# Editing a minibinder against a nuclear transport factor 2 family protein

The target was a nuclear transport factor 2 family protein from the Bacteroidota/Chlorobiota group. Its site spanned several strands and the neighboring helices and loops, mixing aromatic and charged side chains.

Target sequence: MKKISTLFVMLFIIQITFAQDIEAEKEAIRKVIQTSYVEGLQNEGNLAKIDQGIHPGFVLLGIGEKDEMWKLPIDKWKEKTEIKLKEGKLPRKEKPISIKFLSIDVTGTAAVAKIEFYVGEKLTYIDYISLYKFDCKWKMVNKIFYKLPA

Starting minibinder, 65 residues: SRLERAARREFERLKERFGEQADAPEEYFADSVLRKLARENPGEEVSDPAEERRIRRMIRRLANA

Here is the predicted structure of the unmutated complex.
């Protein structure tokens, strides 16, 4: 009885600790997406914020014509972003970008976040962002998406 | 020119698919437009290297505007 109760308490403590670790990882992921993607890349054109949480190997993947796929590496996206900055289109003055997290799934050093992407108040995309944990820091490594009907 | 107008129309059609979040790379836009023009205008000036270069430059400017 005492030996069984002690084992049960130890298993329960292990489960609580594991749950707390996962929630901490999810919170870190929310913060990195908010800071680097939403603020840095989409709203501000802030290269330092982008570099904090978007890995240099990041690629946006898209569907082209028929069965074609296109790839936009982060270095090319940053070039486009710098152009928008120079043209006064960033920081965004109207229709700020915001997101809502629908789910975050974490296994070890790998994760996927499913988010809603809003242009102003309009839900416009559903995004799936993949992340790896590099040296204790979560960084985005790719994204796929679906553009919602107007 | 006629081909440049057609290229612009096709670029605008493709652009509608991507929107606010991000666009495809400029090279994908240019390649897709030129492939469609070649299909729709067989034996036309699209295969002329000079015309191809002009259309690619136009698409790059439009994609970055």
């Amino acid at each position: 009885m005492k030996k069984i109760s002690t084992l049960f308490v130890m298993l329960f403590i292990i489960q609580i600790t594991f749950a707390q670790d996962i929630e901490a990882e999810k919170e870190a992921i929310r913060k990195v997406i908010q800071t680097s993607y939403v603020e840095g890349l989409q709203n501000e054109g802030n290269l330092a914020k982008i570099d904090q949480g978007i890995h240099p190997g990041f690629v946006l993947l898209g569907i082209g014509e028929k069965d074609e796929m296109w790839k936009l590496p982060i270095d090319k996206w940053k070039e486009k972003t710098e152009i928008k900055l120079k043209e006064g289109k960033l920081p965004r003055k109207e229709k700020p970008i915001s997101i809502k997290f629908l789910s975050i799934d974490v296994t070890g050093t790998a994760a996927v976040a499913k988010i809603e992407f809003y242009v102003g108040e309009k839900l416009t995309y559903i995004d799936y962002i993949s992340l790896y944990k590099f040296d204790c820091k979560w960084k985005m490594v790719n994204k796929i998406f679906y553009k919602l009907p107007a | 020119s006629r081909l440049e107008r057609a290229a612009r129309r096709e670029f605008e059609r493709l652009k509608e698919r991507f929107g606010e979040q991000a666009d495809a790379p400029e090279e994908y836009f240019a390649d897709s437009v030129l492939r469609k023009l070649a299909r729709e205008n067989p034996g036309e000036e699209v295969s002329d290297p000079a015309e191809e270069r002009r259309i690619r430059r136009m698409i790059r400017r439009l994609a970055n505007a």

The target's strands presented Trp70, Tyr125 and Phe145, along with Glu65, Glu68 and Lys143, while its helical part supplied Trp77, Lys80 and Lys84. The binder met this surface mainly through the second of its three helices.

All structures and outcomes here were computed, and none was measured in a laboratory. Each round edited the baseline, meaning the best design up to that point. Edited residues belong to the binder, and their contact partners to the target.

## Round 1: p.Phe18Asn

As far as binding the target went, p.Phe18Asn was predicted to be neutral. In helix 1, Phe18 had rested against the target's Trp70 and made a backbone hydrogen bond to Tyr125. The smaller, polar asparagine lost that bond but touched both Trp70 and Phe145, possibly an even trade. The baseline stayed.

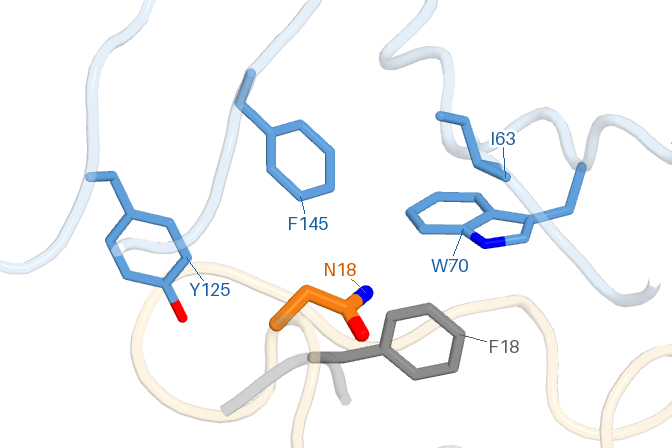
The p.Phe18Asn edit, with the old side chain gray, the new one orange, and target Ile63, Trp70, Tyr125 and Phe145 blue. Here and below, any dashes link polar atoms that lie close in one sampled model; the text counts only contacts that most of the models share.

## Round 2: p.Ala22Val

If tested, p.Ala22Val was expected to come out level with the baseline. Ala22, in helix 2, had touched the target's Trp77. The variant could not be placed reliably, leaving the fit of the branched valine unknown, and the edit was dropped.

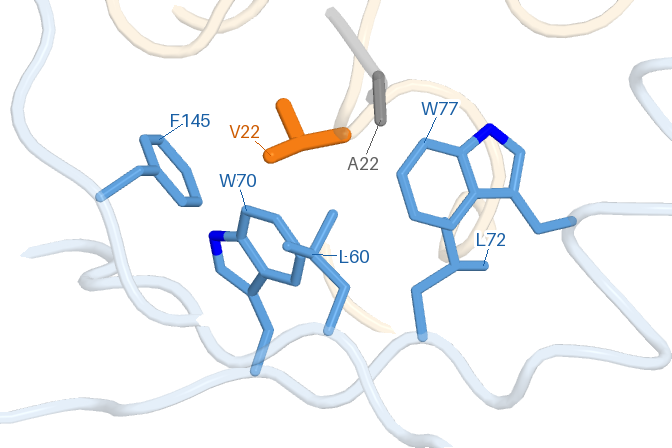
The p.Ala22Val variant laid onto the earlier pose, with target Trp70, Leu72 and Trp77.

## Round 3: p.Tyr28Phe

After p.Tyr28Phe, predicted binding was tentatively reduced. Tyr28, in helix 2, had lain against the target's Gly64, Glu68 and Trp70, hydrogen bonding to Glu68 and the Glu65 backbone. The variant had no dependable pose, but since it lacked only the hydroxyl, that group probably helped anchor this arrangement. Tyrosine stayed.

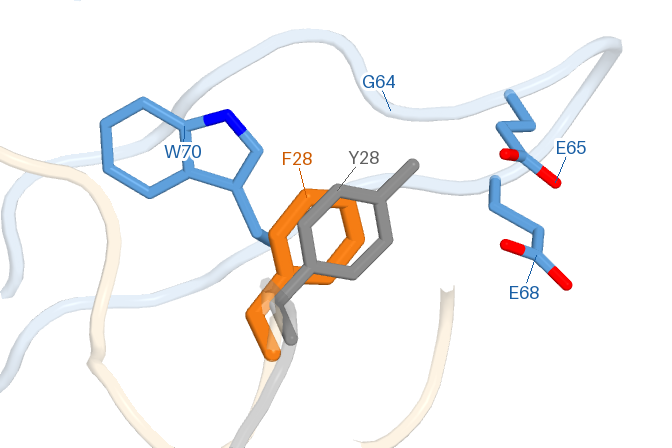
The p.Tyr28Phe edit with target Gly64, Glu65, Glu68 and Trp70.

## Round 4: p.Pro25Ala

For modelled binding, p.Pro25Ala was beneficial, and it entered the baseline. Pro25, in helix 2, had contacted the target's Trp70, Lys71 and Leu72, whereas alanine kept only Trp70. The binder shifted: its Phe18 reached Glu65, its Gln21 reached Phe145, and its Asp23 gained a backbone hydrogen bond to Lys80. Binder Arg13, Glu16 and Arg17 lost polar contacts. Alanine suits helices better than proline does, which may have allowed a better overall fit.

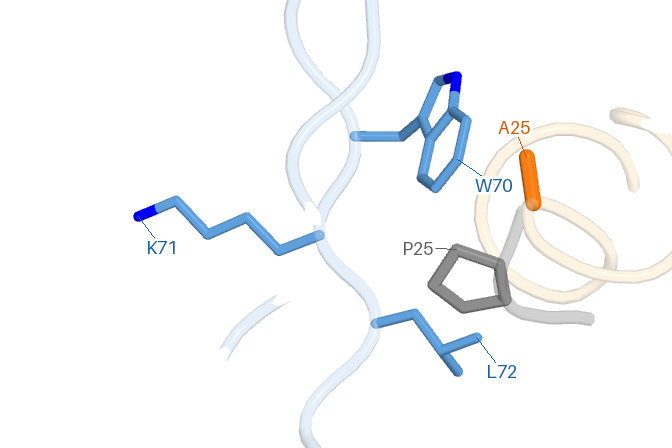
The p.Pro25Ala edit with target Trp70, Lys71 and Leu72.

## Round 5: p.Glu20Val, p.Gln21Asp, p.Ala25Glu, p.Glu26Gln

Together, p.Glu20Val, p.Gln21Asp, p.Ala25Glu and p.Glu26Gln were expected to fall behind the baseline and were not kept. In helix 2, Glu20 had hydrogen bonded to the target's Tyr125, Glu26 had paired with Lys80, and Gln21 and Ala25 had touched Trp70. Moving negative charge toward an aromatic surface may have been costly, but the pose was uncertain and no single edit could be blamed.

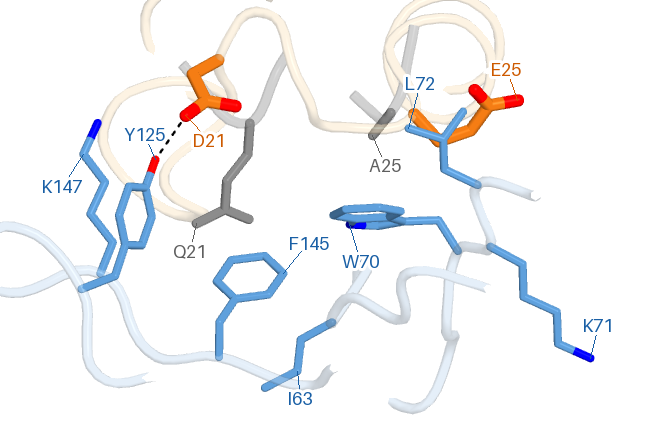
The p.Gln21Asp and p.Ala25Glu edits with target Trp70, Tyr125 and Phe145.

## Round 6: p.Phe18Met, p.Ala25Leu, p.Tyr28Phe, p.Asn64Asp

After p.Phe18Met, p.Ala25Leu, p.Tyr28Phe and p.Asn64Asp, computed binding appeared greatly reduced, so the baseline held. No trustworthy pose emerged. The set again removed the Tyr28 hydroxyl, while altering residues that had met the target's Gly64 and Glu65 (Phe18), Trp70 (Ala25) and Lys89 (Asn64, in helix 3). Their separate effects could not be resolved.

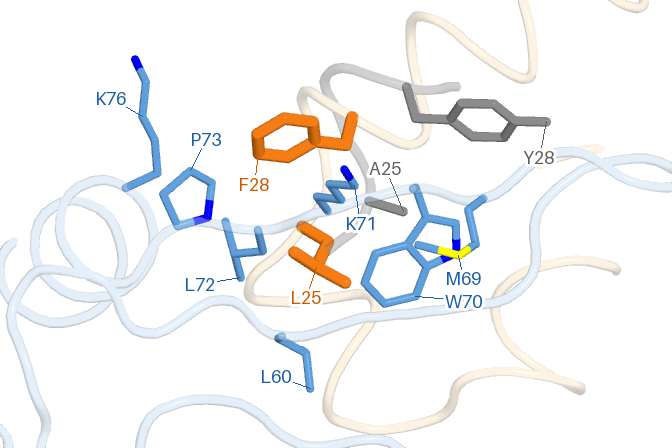
The p.Tyr28Phe and p.Ala25Leu edits with target Trp70, Lys71 and Leu72.

## Round 7: p.Phe18Leu

In terms of predicted binding, p.Phe18Leu was detrimental and was discarded. The baseline's Phe18 had leaned on the target's Gly64 and Glu65, while leucine made a backbone hydrogen bond to Tyr125 in a shifted pose. Binder Glu20 and Gln21 gained contacts, but Asp23 lost its bond to Lys80 and Tyr28 its packing against Glu68. Those losses may have outweighed the gains.

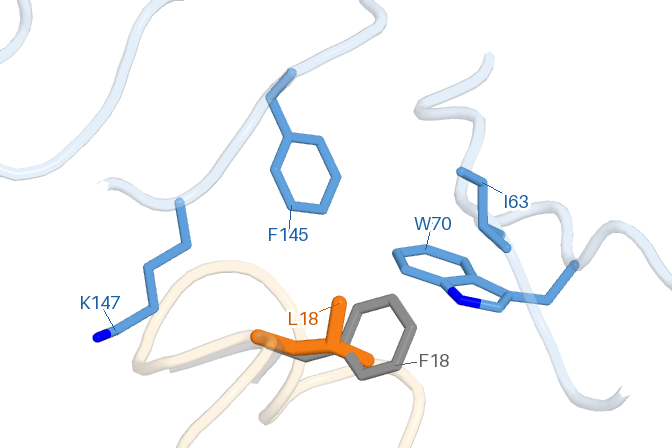
The p.Phe18Leu edit, with the old binder laid onto the new pose, beside target Ile63, Trp70 and Phe145.

## Round 8: p.Asp23Arg, p.Glu27Gln, p.Tyr28His, p.Ser32Tyr

A design with p.Asp23Arg, p.Glu27Gln, p.Tyr28His and p.Ser32Tyr was expected to finish far behind the baseline and was set aside. Along helix 2, Asp23 and Glu27 had engaged the target's Lys80 and Lys76, respectively, while Tyr28 and Ser32 had hydrogen bonded to Glu65. Poorer charge matching and lost hydrogen bonds were plausible causes, although there was no reliable pose to check.

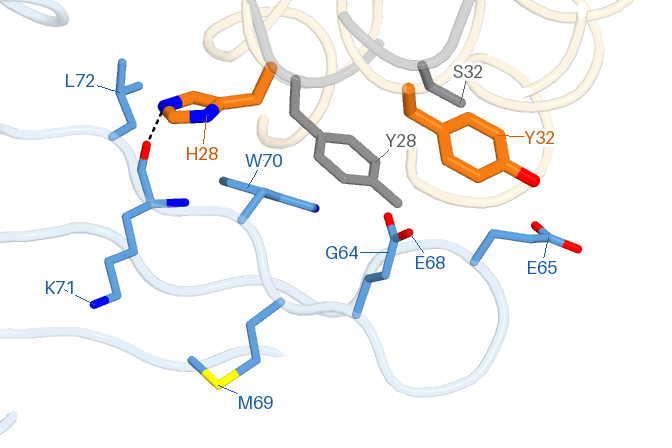
The p.Tyr28His and p.Ser32Tyr edits with target Glu65, Glu68 and Trp70.

## Round 9: p.Tyr28Arg

After p.Tyr28Arg, modelled binding looked sharply reduced, and tyrosine remained. Arginine might seem a natural partner for the target's Glu65 and Glu68, yet the variant's placement was unresolved. In this pose, a flexible cation apparently could not replace a rigid ring that packed against Trp70 while positioning a hydroxyl.

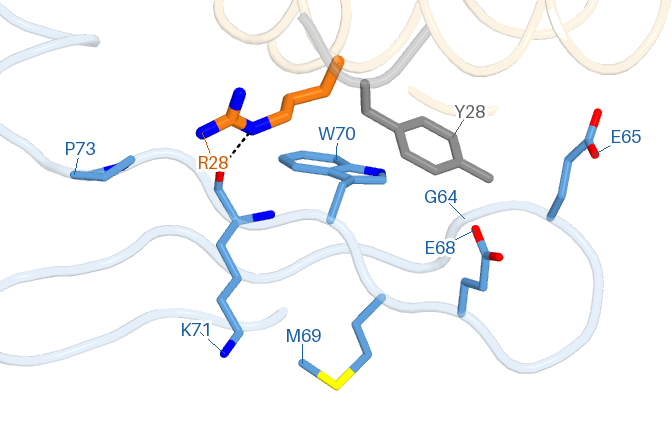
The p.Tyr28Arg edit with target Glu65, Glu68 and Trp70.

## Round 10: p.Ser32Leu

As for binding the target, p.Ser32Leu was predicted to be beneficial and was carried forward. Serine's hydrogen bond to the target's Glu65 gave way to leucine packing against the same residue. In helix 3, binder Asn64 gained contacts with Lys80 and Ile83, and binder Ala65 with Lys89. An exposed hydrogen bond competes with water, so a larger, helix-friendly side chain may have offered more.

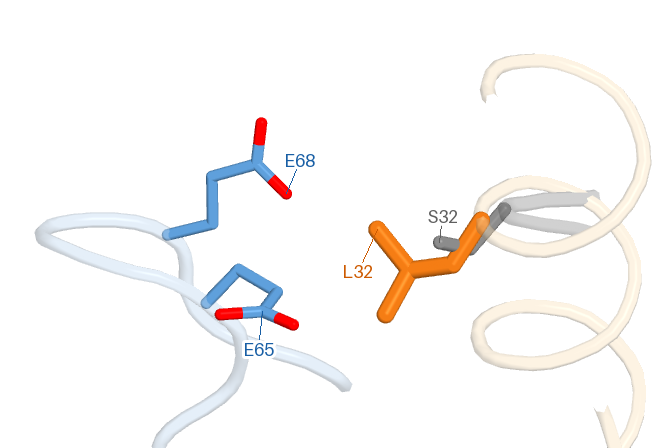
The p.Ser32Leu edit with target Glu65 and Glu68.

## Round 11: p.Gln21Phe

If tested, p.Gln21Phe was expected to trail the baseline by a wide margin, so it was dropped. Gln21 had touched the target's Trp70 and Phe145. Phenylalanine kept both and added Tyr125, so the contacts did not explain the decline. The position may have needed a polar group.

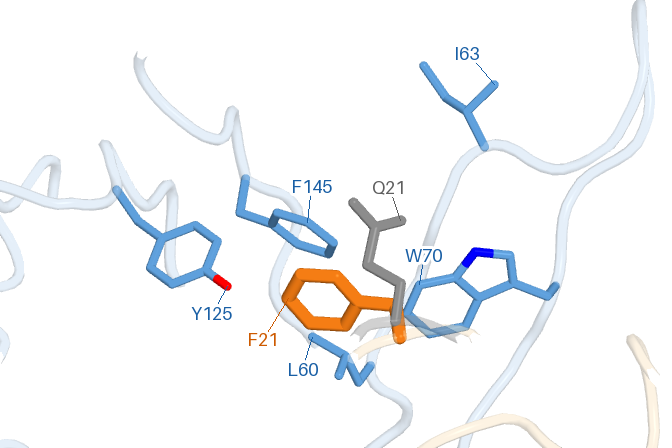
The p.Gln21Phe edit with target Trp70, Tyr125 and Phe145.

## Round 12: p.Phe18Asn, p.Ala24Asp, p.Tyr28Pro, p.Phe29Ile

After p.Phe18Asn, p.Ala24Asp, p.Tyr28Pro and p.Phe29Ile, predicted binding was tentatively improved, and all four joined the baseline. The binder repositioned. Asn18 met the target's Trp70, Phe145 and Tyr125, where Phe18 had touched Gly64. Ala24, in helix 2, had only grazed Leu72 and Lys80, but aspartate hydrogen bonded to Trp77 and formed a salt bridge with Lys84. Ile29 preserved packing against Trp70, while Pro28 exchanged tyrosine's network for contact with Lys71.

The new anchors may have made the tyrosine dispensable, though no edit could be credited alone.

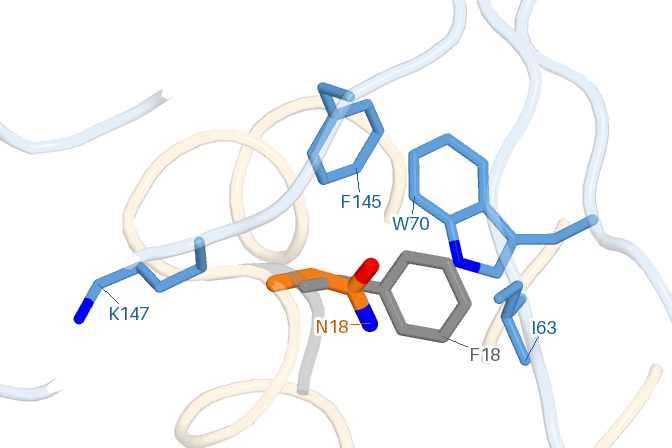
The p.Phe18Asn edit, with the old binder laid onto the new pose, beside target Ile63, Trp70 and Phe145.

## Round 13: p.Gln21His

For computed binding, p.Gln21His was beneficial and became part of the baseline. Gln21 had by then settled against the target's Leu60, Tyr125 and Phe145, hydrogen bonding to Lys143. Histidine retained all of this, adding packing against Trp77 and Lys143 and a backbone hydrogen bond to Tyr125. Its polar ring probably suited both the aromatic walls and the lysine, a combination phenylalanine could not offer.

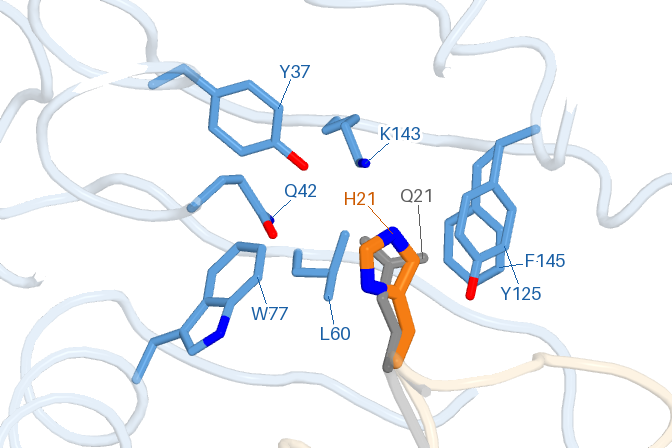
The p.Gln21His edit with target Leu60, Trp77, Tyr125, Lys143 and Phe145.

## Round 14: p.Asp24Trp

The p.Asp24Trp variant was expected to come out behind the baseline, and aspartate stayed. Tryptophan spread across the target's Trp77, Lys80, Thr81 and Lys84, but forfeited the Trp77 hydrogen bond and the Lys84 salt bridge. Binder His21 also lost touch with Trp77. Matched polar interactions seemed to matter more here than bulk.

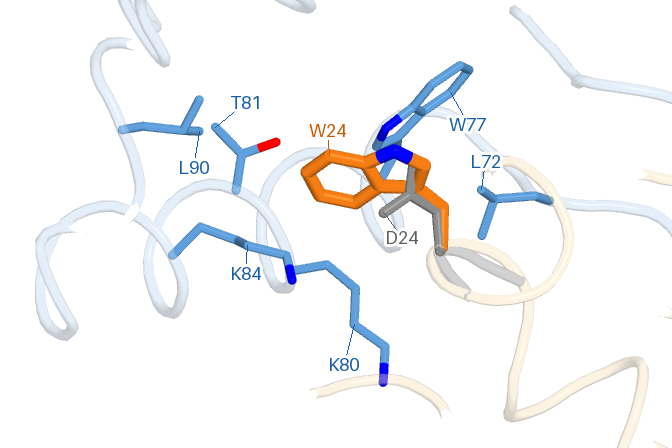
The p.Asp24Trp edit with target Trp77, Lys80, Thr81 and Lys84.

## Round 15: p.Arg17Gln, p.Asn18Met, p.His21Glu, p.Leu32Ser

After p.Arg17Gln, p.Asn18Met, p.His21Glu and p.Leu32Ser, modelled binding was provisionally reduced, and none was kept. Gln17 and Met18 lacked their predecessors' hydrogen bonds to the target backbone at Gly64 and Ile63. Glu21 paired with Lys143 and bonded to Tyr37 but lost Leu60 and Tyr125. Ser32 traded packing against Glu68 and Trp70 for hydrogen bonds. Collectively, the new contacts apparently failed to repay the losses.

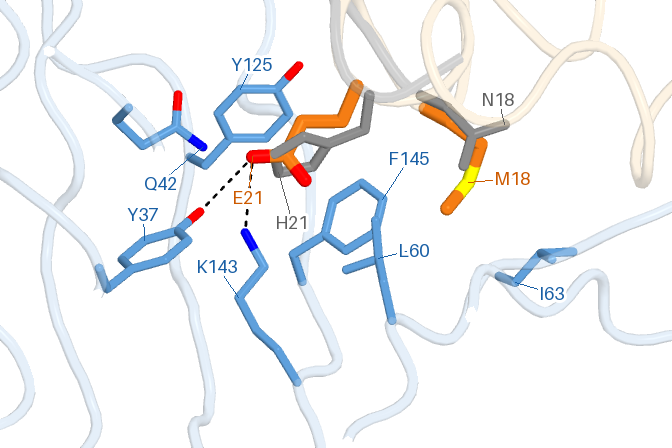
The p.His21Glu and p.Asn18Met edits with target Tyr37, Ile63, Tyr125 and Lys143.

## Round 16: p.Arg39Lys

Where predicted binding was concerned, p.Arg39Lys was neutral, leaving the baseline as it was. Arg39, in helix 2, had formed a salt bridge with the target's Glu68, which lysine scarcely reached. That bridge may have mattered little because binder Arg35 also paired with Glu68.

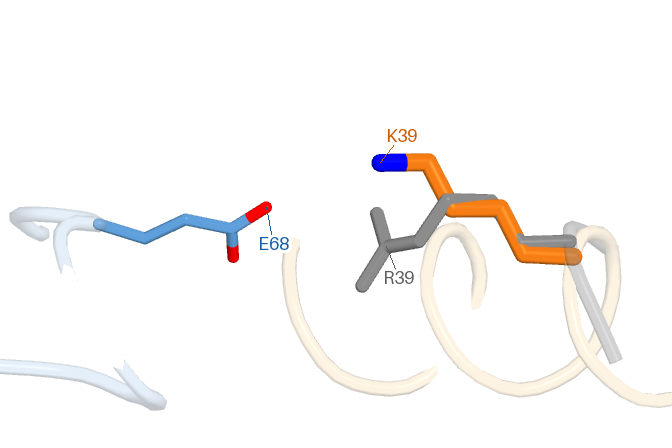
The p.Arg39Lys edit with target Glu68.

## Round 17: p.Asn18Met, p.His21Asp, p.Pro28Phe, p.Asn64Ser

If tested together, p.Asn18Met, p.His21Asp, p.Pro28Phe and p.Asn64Ser were expected to land far behind the baseline, which was retained. Asn18 and His21 had engaged the target's aromatic cluster, Pro28 its Lys71, and Asn64 its Lys89. A short, charged aspartate may have fitted that cluster poorly, but simultaneous edits and an uncertain pose left the cause open.

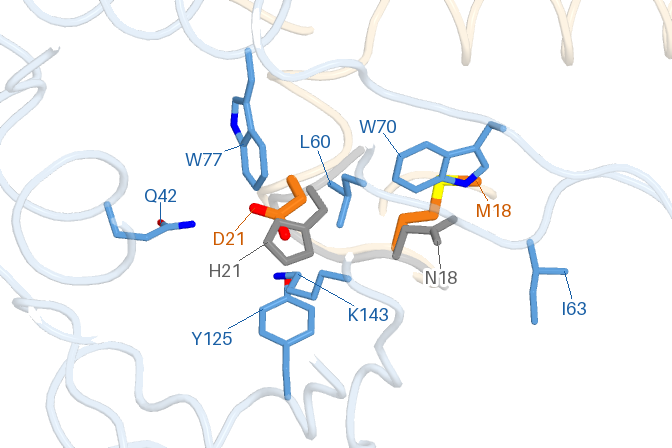
The p.His21Asp and p.Asn18Met edits with target Trp70, Trp77, Tyr125 and Lys143.

## Round 18: p.Arg17Val

After p.Arg17Val, computed binding seemed unchanged, and the edit was not adopted. Arg17, in helix 1, had touched the target's Ile63 and hydrogen bonded to the Gly64 backbone, whereas valine merely brushed Lys147. Binder Arg39 gained a salt bridge to Glu65, perhaps compensating, although binder Glu40 brought a like charge near that same residue.

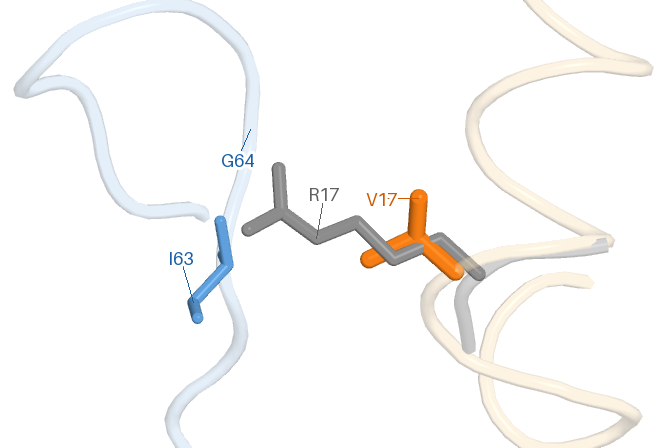
The p.Arg17Val edit with target Ile63 and Gly64.

## The final design and what this target wants

The best design came from round 13 and was predicted to bind far better than the start, with a confidently modelled interface. It carried p.Phe18Asn, p.Gln21His, p.Ala24Asp, p.Pro25Ala, p.Tyr28Pro, p.Phe29Ile and p.Ser32Leu.

Final sequence: SRLERAARREFERLKERNGEHADDAEEPIADLVLRKLARENPGEEVSDPAEERRIRRMIRRLANA

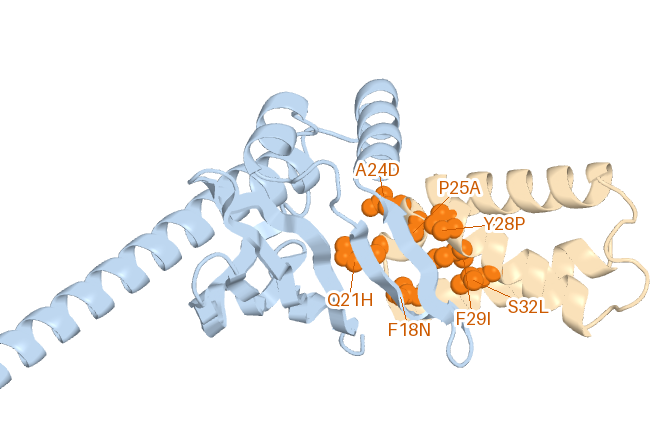
The whole final complex, with the target pale blue, the binder pale orange, and side chains that differ from the start as orange spheres.

The predictions favored a polar ring at binder position 21, where histidine sat among the target's Leu60, Trp77, Tyr125 and Phe145 and bonded to Lys143. They also favored aspartate at 24, facing Trp77 and Lys84, and nonpolar residues around Trp70, namely alanine at 25 and leucine at 32. Binder Asn18, Pro28 and Ile29 were supported only as part of a combined change, while Arg17 and Arg39 each tolerated a replacement.

The predictions disfavored phenylalanine at binder position 21, tryptophan at 24 and, in the earlier pose, leucine at 18. Every combination with an acid at 21 also fared worse. Position 28 depended on context: the predictions favored keeping tyrosine while it bonded to the target's Glu65 and Glu68, and accepted its loss only when accompanying edits came with a shifted pose and new anchors.